# Mutating a minibinder against a Paenibacillus thioredoxin family protein

The target is a thioredoxin family protein from an unclassified Paenibacillus.

Target sequence: MPQENEHFLHEINSVDEIEGFLKKHQFCLLYVSRPECTVCHAILPKLLIMLESYPQIYVGHINASRVEQVAERFLVFSVPTIMIFIDGKEYLRTDRFVRLEQLSEQVNSMYNFLFS

Starting binder: MSEAERLVLEFARRMMEFIRRNGGRVIIMYRRAGDNKYRALLVSDRNNIMQLELDSKDLSDEELEKALLRALRLVEEYAEKRGVELEIIKR

Predicted starting complex, target first:
């Protein structure tokens, strides 16, 4: 999976870092992937383009092969998994069958509730 | 019927309909969204979302909040009777 260095994109390397990330930022999106996951590589760039419209969303990327504890801590048993947190609480979860137009509408509703 | 009572019933009705259609688990966030205005966001465990605004130029901020809290109490009773897990979060 290509490494991304865009504004608000963060590589997260442990469960403790996940917890810290969720406490530090009001609106978080976690993307859980594995290096061999072809679908994950296809979805991530499209997701990041969609999120350019939402500068107050902080995006965390988690390699489930390196952060194996993510499975138990967040009940993540397949990749990709997309999770949305507001104030450290999970509000939405989706998987490899995500429809990005639908996710965009859901994110927009949550974002406007918080920031408009 | 007073304006406050009308708002309570209308707001509660819309929230209860969302709960009826989406069952299981629902989270309601609400916050003040300006003078005489509240905003609520309802999210279900099936990723359905509804946003509502409650405003009135005829009610003070205090009266409007009381109406909102009364509506939320009706919604809590409704969710309990239907076995829907409901969490209400003030932001």
């Amino acid at each position: 999976m290509p490494q991304e260095n865009e504004h608000f994109l963060h590589e997260i390397n442990s469960v403790d870092e996940i917890e810290g990330f969720l406490k530090k930022h009001q609106f978080c999106l976690l993307y859980v992937s594995r290096p061999e996951c072809t679908v994950c590589h296809a979805i991530l760039p499209k997701l990041l383009i969609m999120l350019e419209s939402y500068p107050q969303i902080y995006v965390g990327h988690i390699n489930a092969s390196r952060v194996e504890q993510v499975a138990e801590r967040f009940l993540v048993f397949s990749v990709p998994t997309i999770m949305i947190f507001i104030d450290g609480k999970e509000y939405l979860r989706t998987d490899r069958f995500v429809r990005l137009e639908q996710l965009s509408e859901q994110v927009n509703s949550m974002y406007n509730f918080l920031f408009s | 019927m007073s304006e406050a009572e009308r708002l309570v019933l209308e707001f509660a009705r819309r929230m209860m309909e969302f709960i009826r259609r989406n069952g299981g688990r629902v989270i309601i966030m609400y916050r003040r969204a300006g003078d005489n205005k509240y905003r609520a966001l309802l999210v279900s465990d099936r990723n359905n979302i509804m946003q509502l605004e409650l405003d009135s130029k005829d009610l003070s901020d205090e009266e409007l909040e009381k109406a909102l809290l009364r509506a939320l109490r009706l919604v809590e009773e409704y969710a309990e009777k239907r076995g829907v897990e409901l969490e209400i979060i003030k932001r």

Every structure here is computed, as is every verdict on binding; nothing is measured.

## Step 1: Arg31→Gly + Gln51→Lys

Q: What do these mutations in the binder's first and third strands do?

A: Computed binding goes down. Both original side chains lie against target Phe113 and hydrogen-bond to its backbone, with Arg31 also bonding to the Ser116 backbone. Gly31 and Lys51 only graze the target, and their separate effects are unknown.

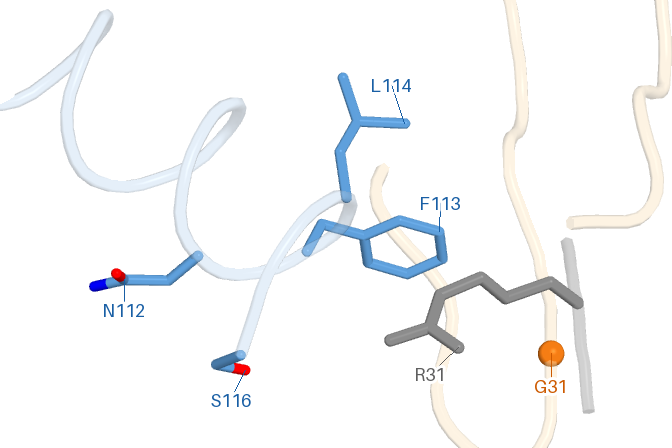
Arg31→Gly near target Phe113 and Ser116, with the old side chain gray, the new residue orange and target residues blue. Each close-up shows one of several predicted models, with close polar atoms joined by dashes; a bond that most other predictions lack is treated as absent in the text.

## Step 2: Arg31→Pro

Q: Can proline stand in for this arginine?

A: The mutation is predicted to weaken binding. Pro31 still touches target Phe113 but cannot donate arginine's hydrogen bonds, and binder Arg39 loses one to target Ser116. Nonpolar contact alone seems insufficient here.

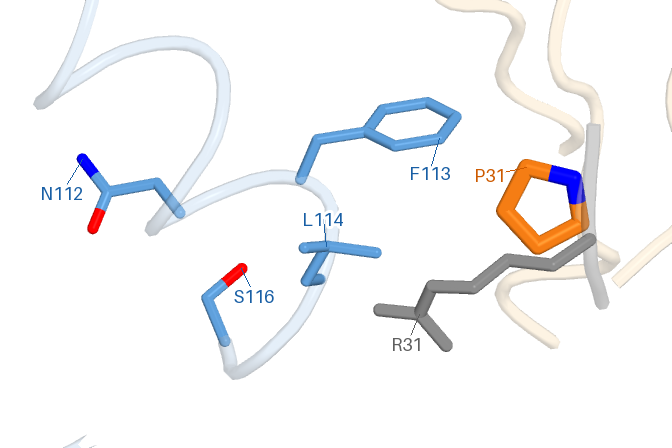
Arg31→Pro beside target Phe113, Leu114 and Ser116.

## Step 3: Met29→Trp + Arg31→Gln

Q: How do tryptophan and glutamine fare in the first strand?

A: The design is far less likely to bind, by the model, which cannot place it reliably on the target. Binder Met29 normally nestles against target Ile86, Tyr91 and Phe113. Tryptophan may crowd that space, or glutamine may fall short of arginine's partners.

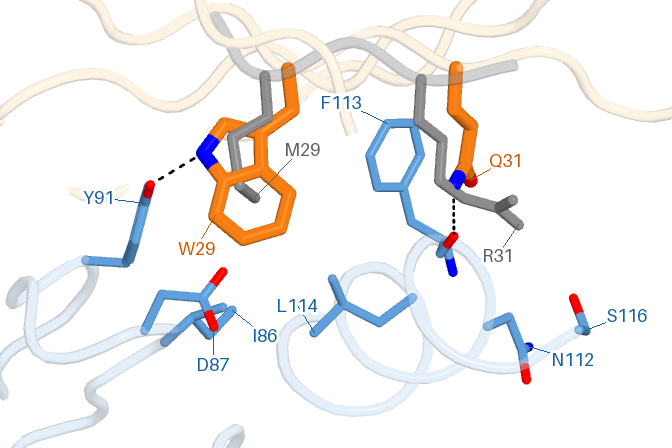
Met29→Trp + Arg31→Gln with target Ile86, Tyr91, Phe113 and Ser116.

## Step 4: Arg91→Tyr

Q: What happens with tyrosine at the binder's C-terminus?

A: Predicted affinity is higher, and this becomes the running best. Arginine touches target Leu114, hydrogen-bonds to Gln26 and forms a salt bridge with Asp87. Tyrosine hydrogen-bonds to Asp87 and rests against it, Phe113 and Leu114, while binder Arg31 gains a bond to the Leu114 backbone. A ring with a polar tip appears to suit this mixed surface.

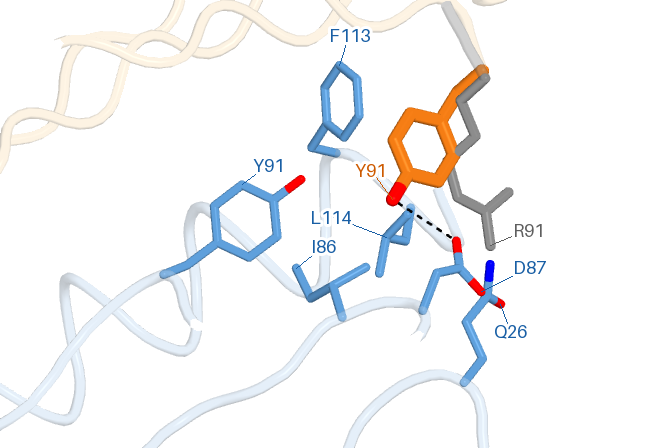
Arg91→Tyr among target Gln26, Asp87, Phe113 and Leu114.

## Step 5: Ile27→Leu + Gln51→Tyr

Q: What follows from changing binder strands one and three this way?

A: Computed binding goes up, and both mutations join the running best. Gln51, by now only brushing target Ser109, gives way to a ring that covers Ser109, Asn112 and Phe113 and hydrogen-bonds to Ser116. Binder Leu27 keeps isoleucine's contact with target Tyr91 but not Lys89. The new contacts may outweigh the losses, which include binder Glu87's salt bridge to Lys89.

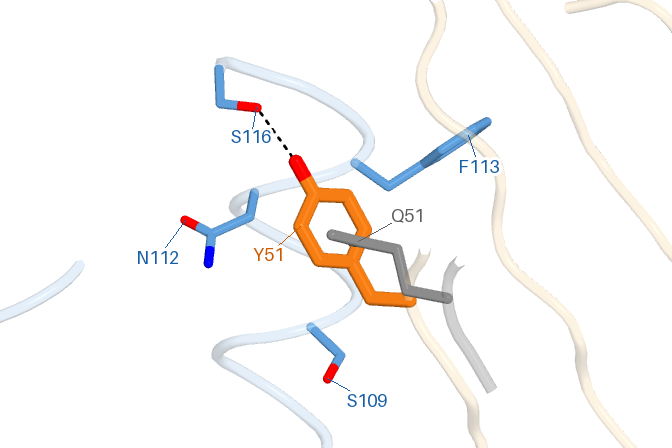
Gln51→Tyr with target Ser109, Asn112, Phe113 and Ser116.

## Step 6: Tyr91→Ile

Q: Does isoleucine serve at the binder's last position?

A: Predicted affinity is much lower. Ile91 touches target Phe113 but loses Leu114 and the hydrogen bond to Asp87. Binder Arg31 and Tyr51 also lose bonds to target Ser116. Tyrosine's reach and hydroxyl probably matter beyond simple hydrophobicity.

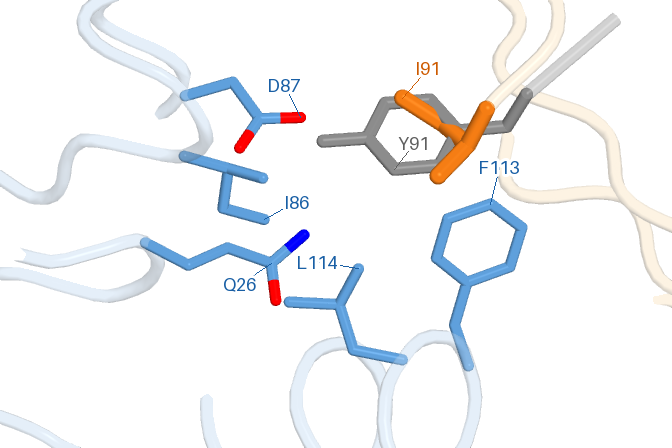
Tyr91→Ile near target Asp87, Phe113 and Leu114.

## Step 7: Tyr30→Phe + Glu87→Ala

Q: What comes of trimming two binder residues that scarcely meet the target?

A: The pair is predicted to weaken binding greatly. Position 30 skims target Phe113 either way, and Ala87 loses a faint contact with target Lys89. These small changes do not explain the drop, although binder Arg31, Arg39 and Tyr51 each lose a hydrogen bond to target Ser116, and only Arg39 gains another.

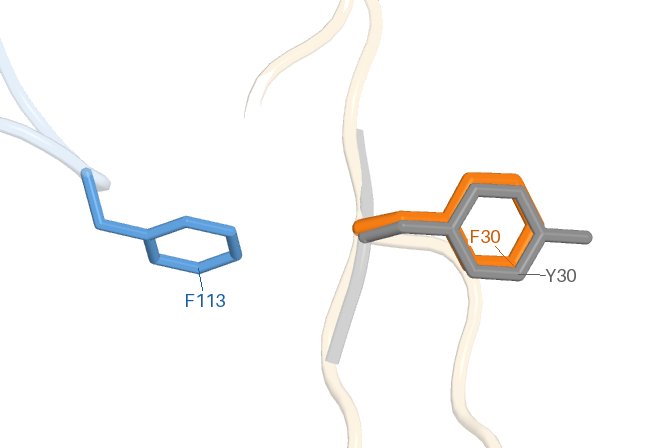
Tyr30→Phe near target Phe113.

## Step 8: Tyr51→Gln

Q: What if binder position 51 returns to glutamine?

A: Computed binding goes down sharply. Gln51 only grazes target Ser109 and Phe113, with no bond to Ser116. Some earlier contacts return, including the salt bridge to target Lys89, without compensating. This single reversal supports Tyr51 as a major contributor in step 5.

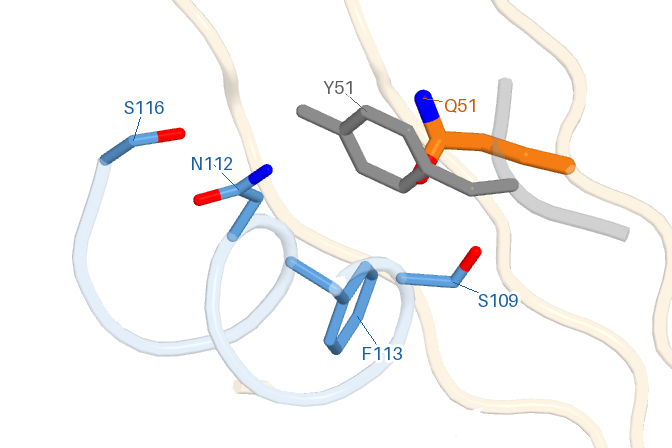
Tyr51→Gln beside target Ser109, Asn112, Phe113 and Ser116.

## Step 9: Leu27→Glu + Arg39→Pro

Q: How does the binder respond to an acid in strand one and proline in strand two?

A: It is much less likely to bind, by the model, and no dependable complex emerges. Glutamate puts a charge where leucine meets target Tyr91. Proline removes arginine's hydrogen bond to target Ser116 and may distort the strand. Either could be responsible.

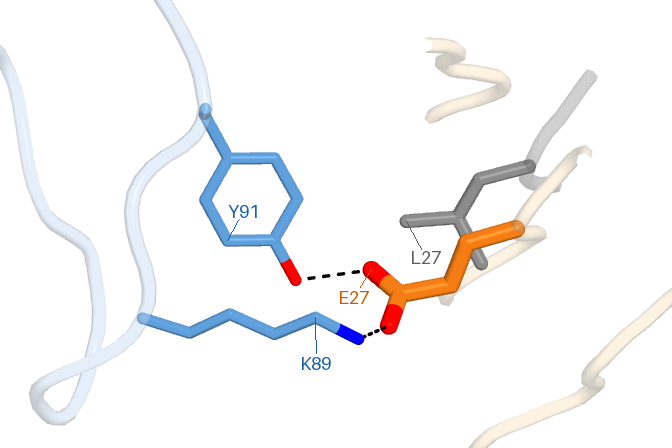
Leu27→Glu near target Lys89 and Tyr91.

## Step 10: Leu27→Phe + Tyr30→Asn

Q: What results when binder strand one gains one ring and loses another?

A: Predicted affinity is lower. Phe27 reaches target Lys89 as well as Tyr91, while Asn30, like tyrosine, hardly meets Phe113. Binder Arg25 now sits near target Lys89, where like charges may repel, and binder Arg31 and Tyr51 lose bonds to target Ser116. Neither mutation can be singled out.

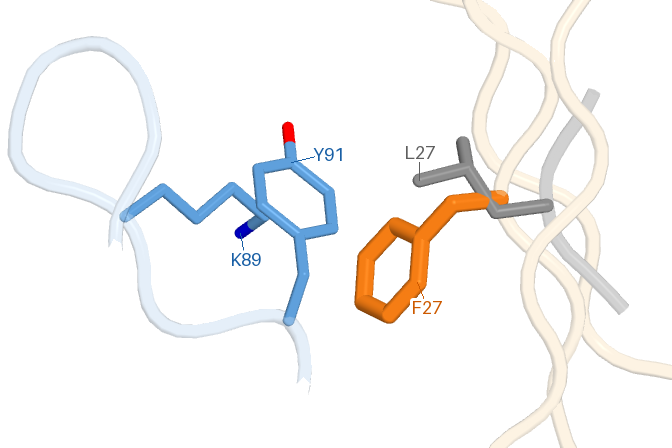
Leu27→Phe with target Lys89 and Tyr91.

## Step 11: Asn47→Ile + Tyr51→Gln

Q: What do these two mutations in the binder's third strand do?

A: Computed binding goes down steeply, leaving no trustworthy arrangement of the two proteins. Isoleucine's side chain cannot make asparagine's hydrogen bond to the target Arg93 backbone. However, Tyr51→Gln is costly alone, so isoleucine's share is uncertain.

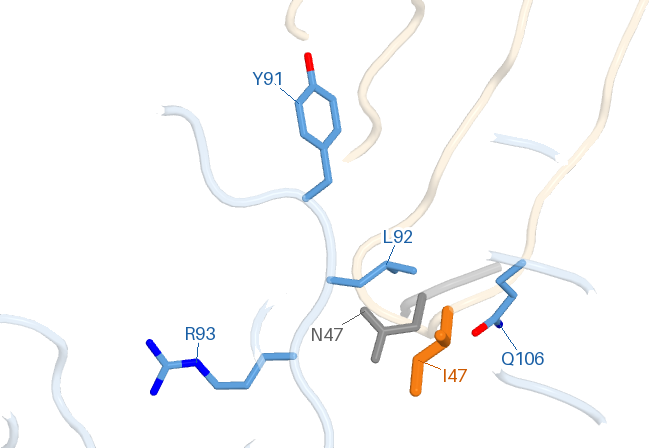
Asn47→Ile near target Leu92, Arg93 and Gln106.

## Step 12: Asn47→Gln + Leu86→Ala

Q: What about a longer amide in binder strand three and a smaller residue in strand four?

A: The pair is predicted to strengthen binding and is carried forward. Gln47 keeps the hydrogen bond to the target Arg93 backbone and its own backbone's bond to Gln106, and adds contact with Leu92. Binder position 86 has no lasting target contact either way. Glutamine's extra methylene is a plausible cause, but it is not tested alone.

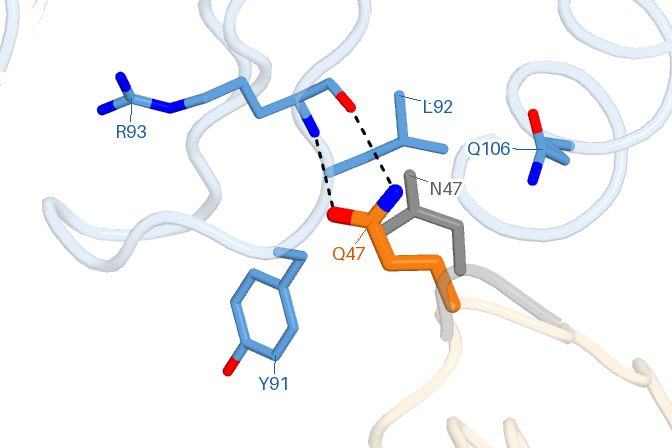
Asn47→Gln with target Leu92, Arg93 and Gln106.

## Step 13: Arg39→Val

Q: How does valine fare in the binder's second strand?

A: The design is less likely to bind, by the model. It trades a hydrogen bond to target Ser116 for nonpolar contact with Phe113, suggesting that a long polar side chain better suits the target's C-terminal end.

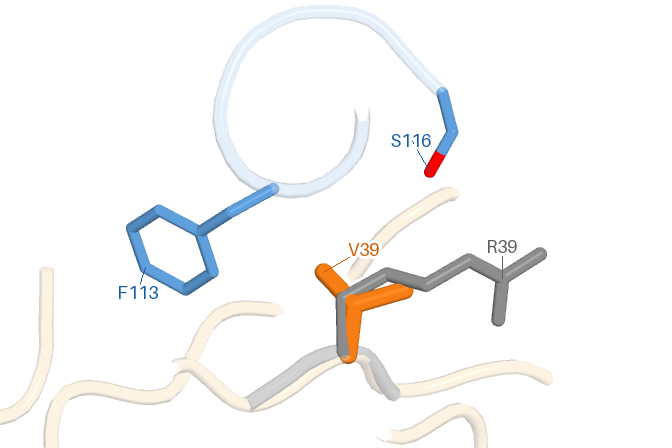
Arg39→Val beside target Phe113 and Ser116.

## Step 14: Glu65→Lys + Tyr91→Ile

Q: What happens when isoleucine at the binder's terminus accompanies a charge reversal in its second helix?

A: Predicted affinity is far lower. Position 65 makes no regular target contact with either charge. Ile91 again keeps target Phe113 while losing Asp87 and Leu114, so, given step 6, it could account for the drop by itself.

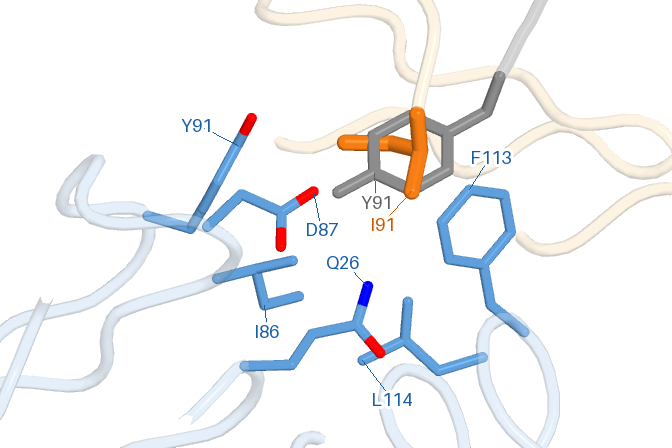
Tyr91→Ile among target Asp87, Phe113 and Leu114.

## Step 15: Leu41→Phe

Q: What does a larger hydrophobic residue do in binder strand two?

A: It is predicted to weaken binding considerably. Leu41 fits against target Ser109, Met110 and Phe113. Phenylalanine keeps only the latter two, and binder Ile49 loses Met110. The ring may be too bulky to sit snugly against this helix.

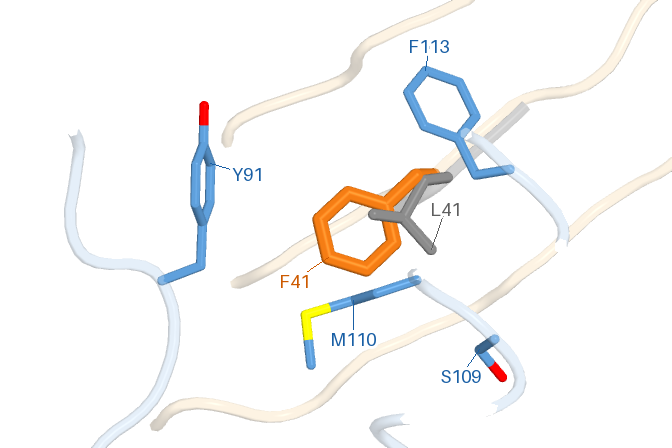
Leu41→Phe with target Ser109, Met110 and Phe113.

## Step 16: Met29→Leu + Ile49→Val

Q: What is the effect of two conservative mutations in the binder's sheet?

A: Computed binding stays about level, and neither is kept. Leu29 preserves methionine's contacts with target Tyr91 and Phe113. The shorter Val49 retains target Gln106 but loses Met110, apparently at little cost in this pairing.

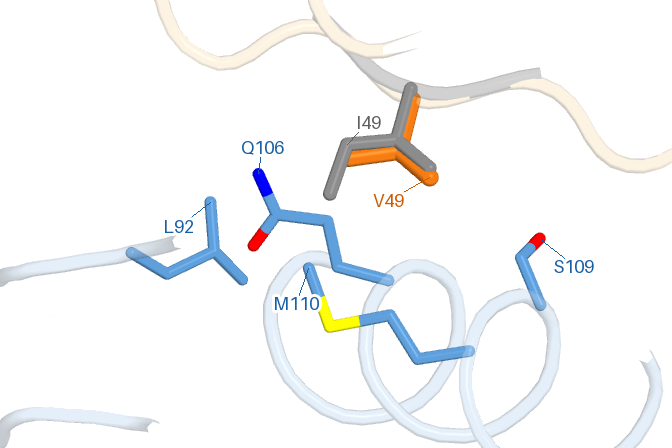
Ile49→Val near target Gln106 and Met110.

## Step 17: Asp35→Pro

Q: Does proline in a binder loop make a difference?

A: Predicted affinity is essentially unchanged, and the running best stands. Neither residue stays in touch with the target, and the loop seems to accommodate proline.

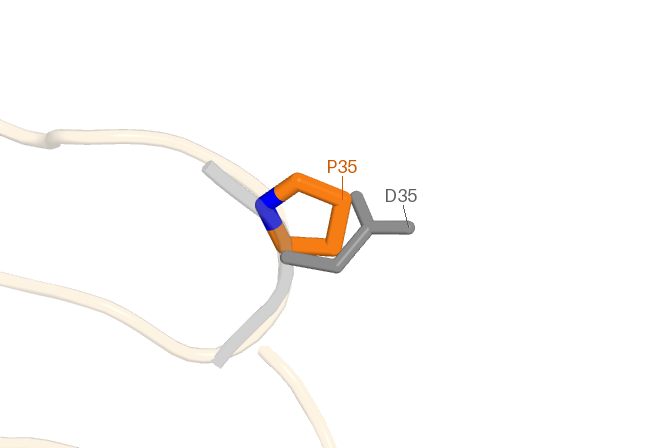
Asp35→Pro, with no target residue near enough to show.

## Step 18: Gly34→Ala + Leu64→Ala

Q: What do alanines in the binder's first strand and second helix do?

A: Computed binding goes down. Neither position holds a target contact before or after, though binder Arg31 loses its bond to the target Leu114 backbone. A shift in the binder's fold is possible, but the contacts leave the cause unclear.

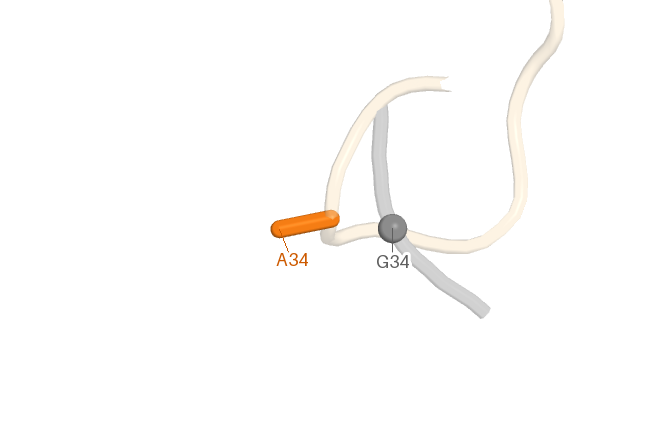
Gly34→Ala, with no target residue close by.

## The final design

The best design comes from step 12 and carries Ile27→Leu + Asn47→Gln + Gln51→Tyr + Leu86→Ala + Arg91→Tyr. Its predicted affinity is much higher than the starting binder's, and its interface is modelled with confidence.

Final binder: MSEAERLVLEFARRMMEFIRRNGGRVLIMYRRAGDNKYRALLVSDRQNIMYLELDSKDLSDEELEKALLRALRLVEEYAEKRGVEAEIIKY

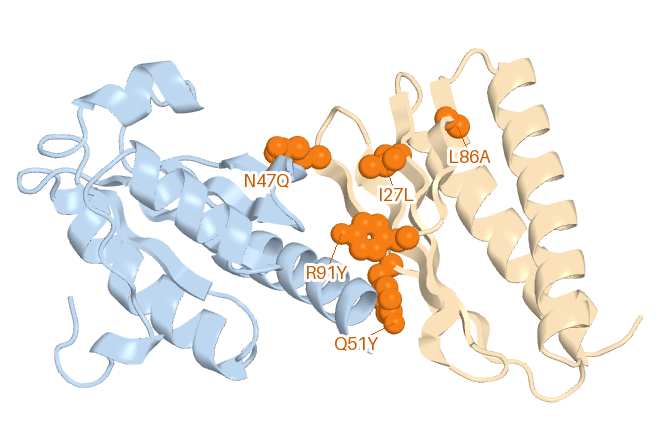
The final complex, with the target pale blue, the binder pale orange and side chains that differ from the start as orange spheres.

## What this target wants from a binder

The predictions favor a sheet that covers the target's C-terminal helix, especially Phe113, with hydrogen bonds around it. The clearest preferences are two binder tyrosines: position 51 spans target Ser109, Asn112 and Phe113 and bonds to Ser116, while position 91 covers Phe113 and Leu114 and bonds to Asp87.

Arginine is favored at binder position 31, for the backbone of target Phe113, Leu114 and Ser116, and at 39, for Ser116. An amide at binder position 47 reaches the target Arg93 backbone, with glutamine also meeting Leu92.

Medium-sized hydrophobic side chains fill the rest: binder Leu27 and Met29 on target Tyr91, Leu41 on Met110 and Phe113, and Ile49 on Gln106 and Met110. Leucine at 29 with valine at 49 is tolerated.

The predictions disfavor binder Pro31, Val39, Phe41, Gln51 and Ile91, each tested alone. Trp29, Glu27, Pro39 and Ile47 are suspect, but appear only in pairs. Positions with little or no target contact also deserve care, since mutating them can lower computed binding.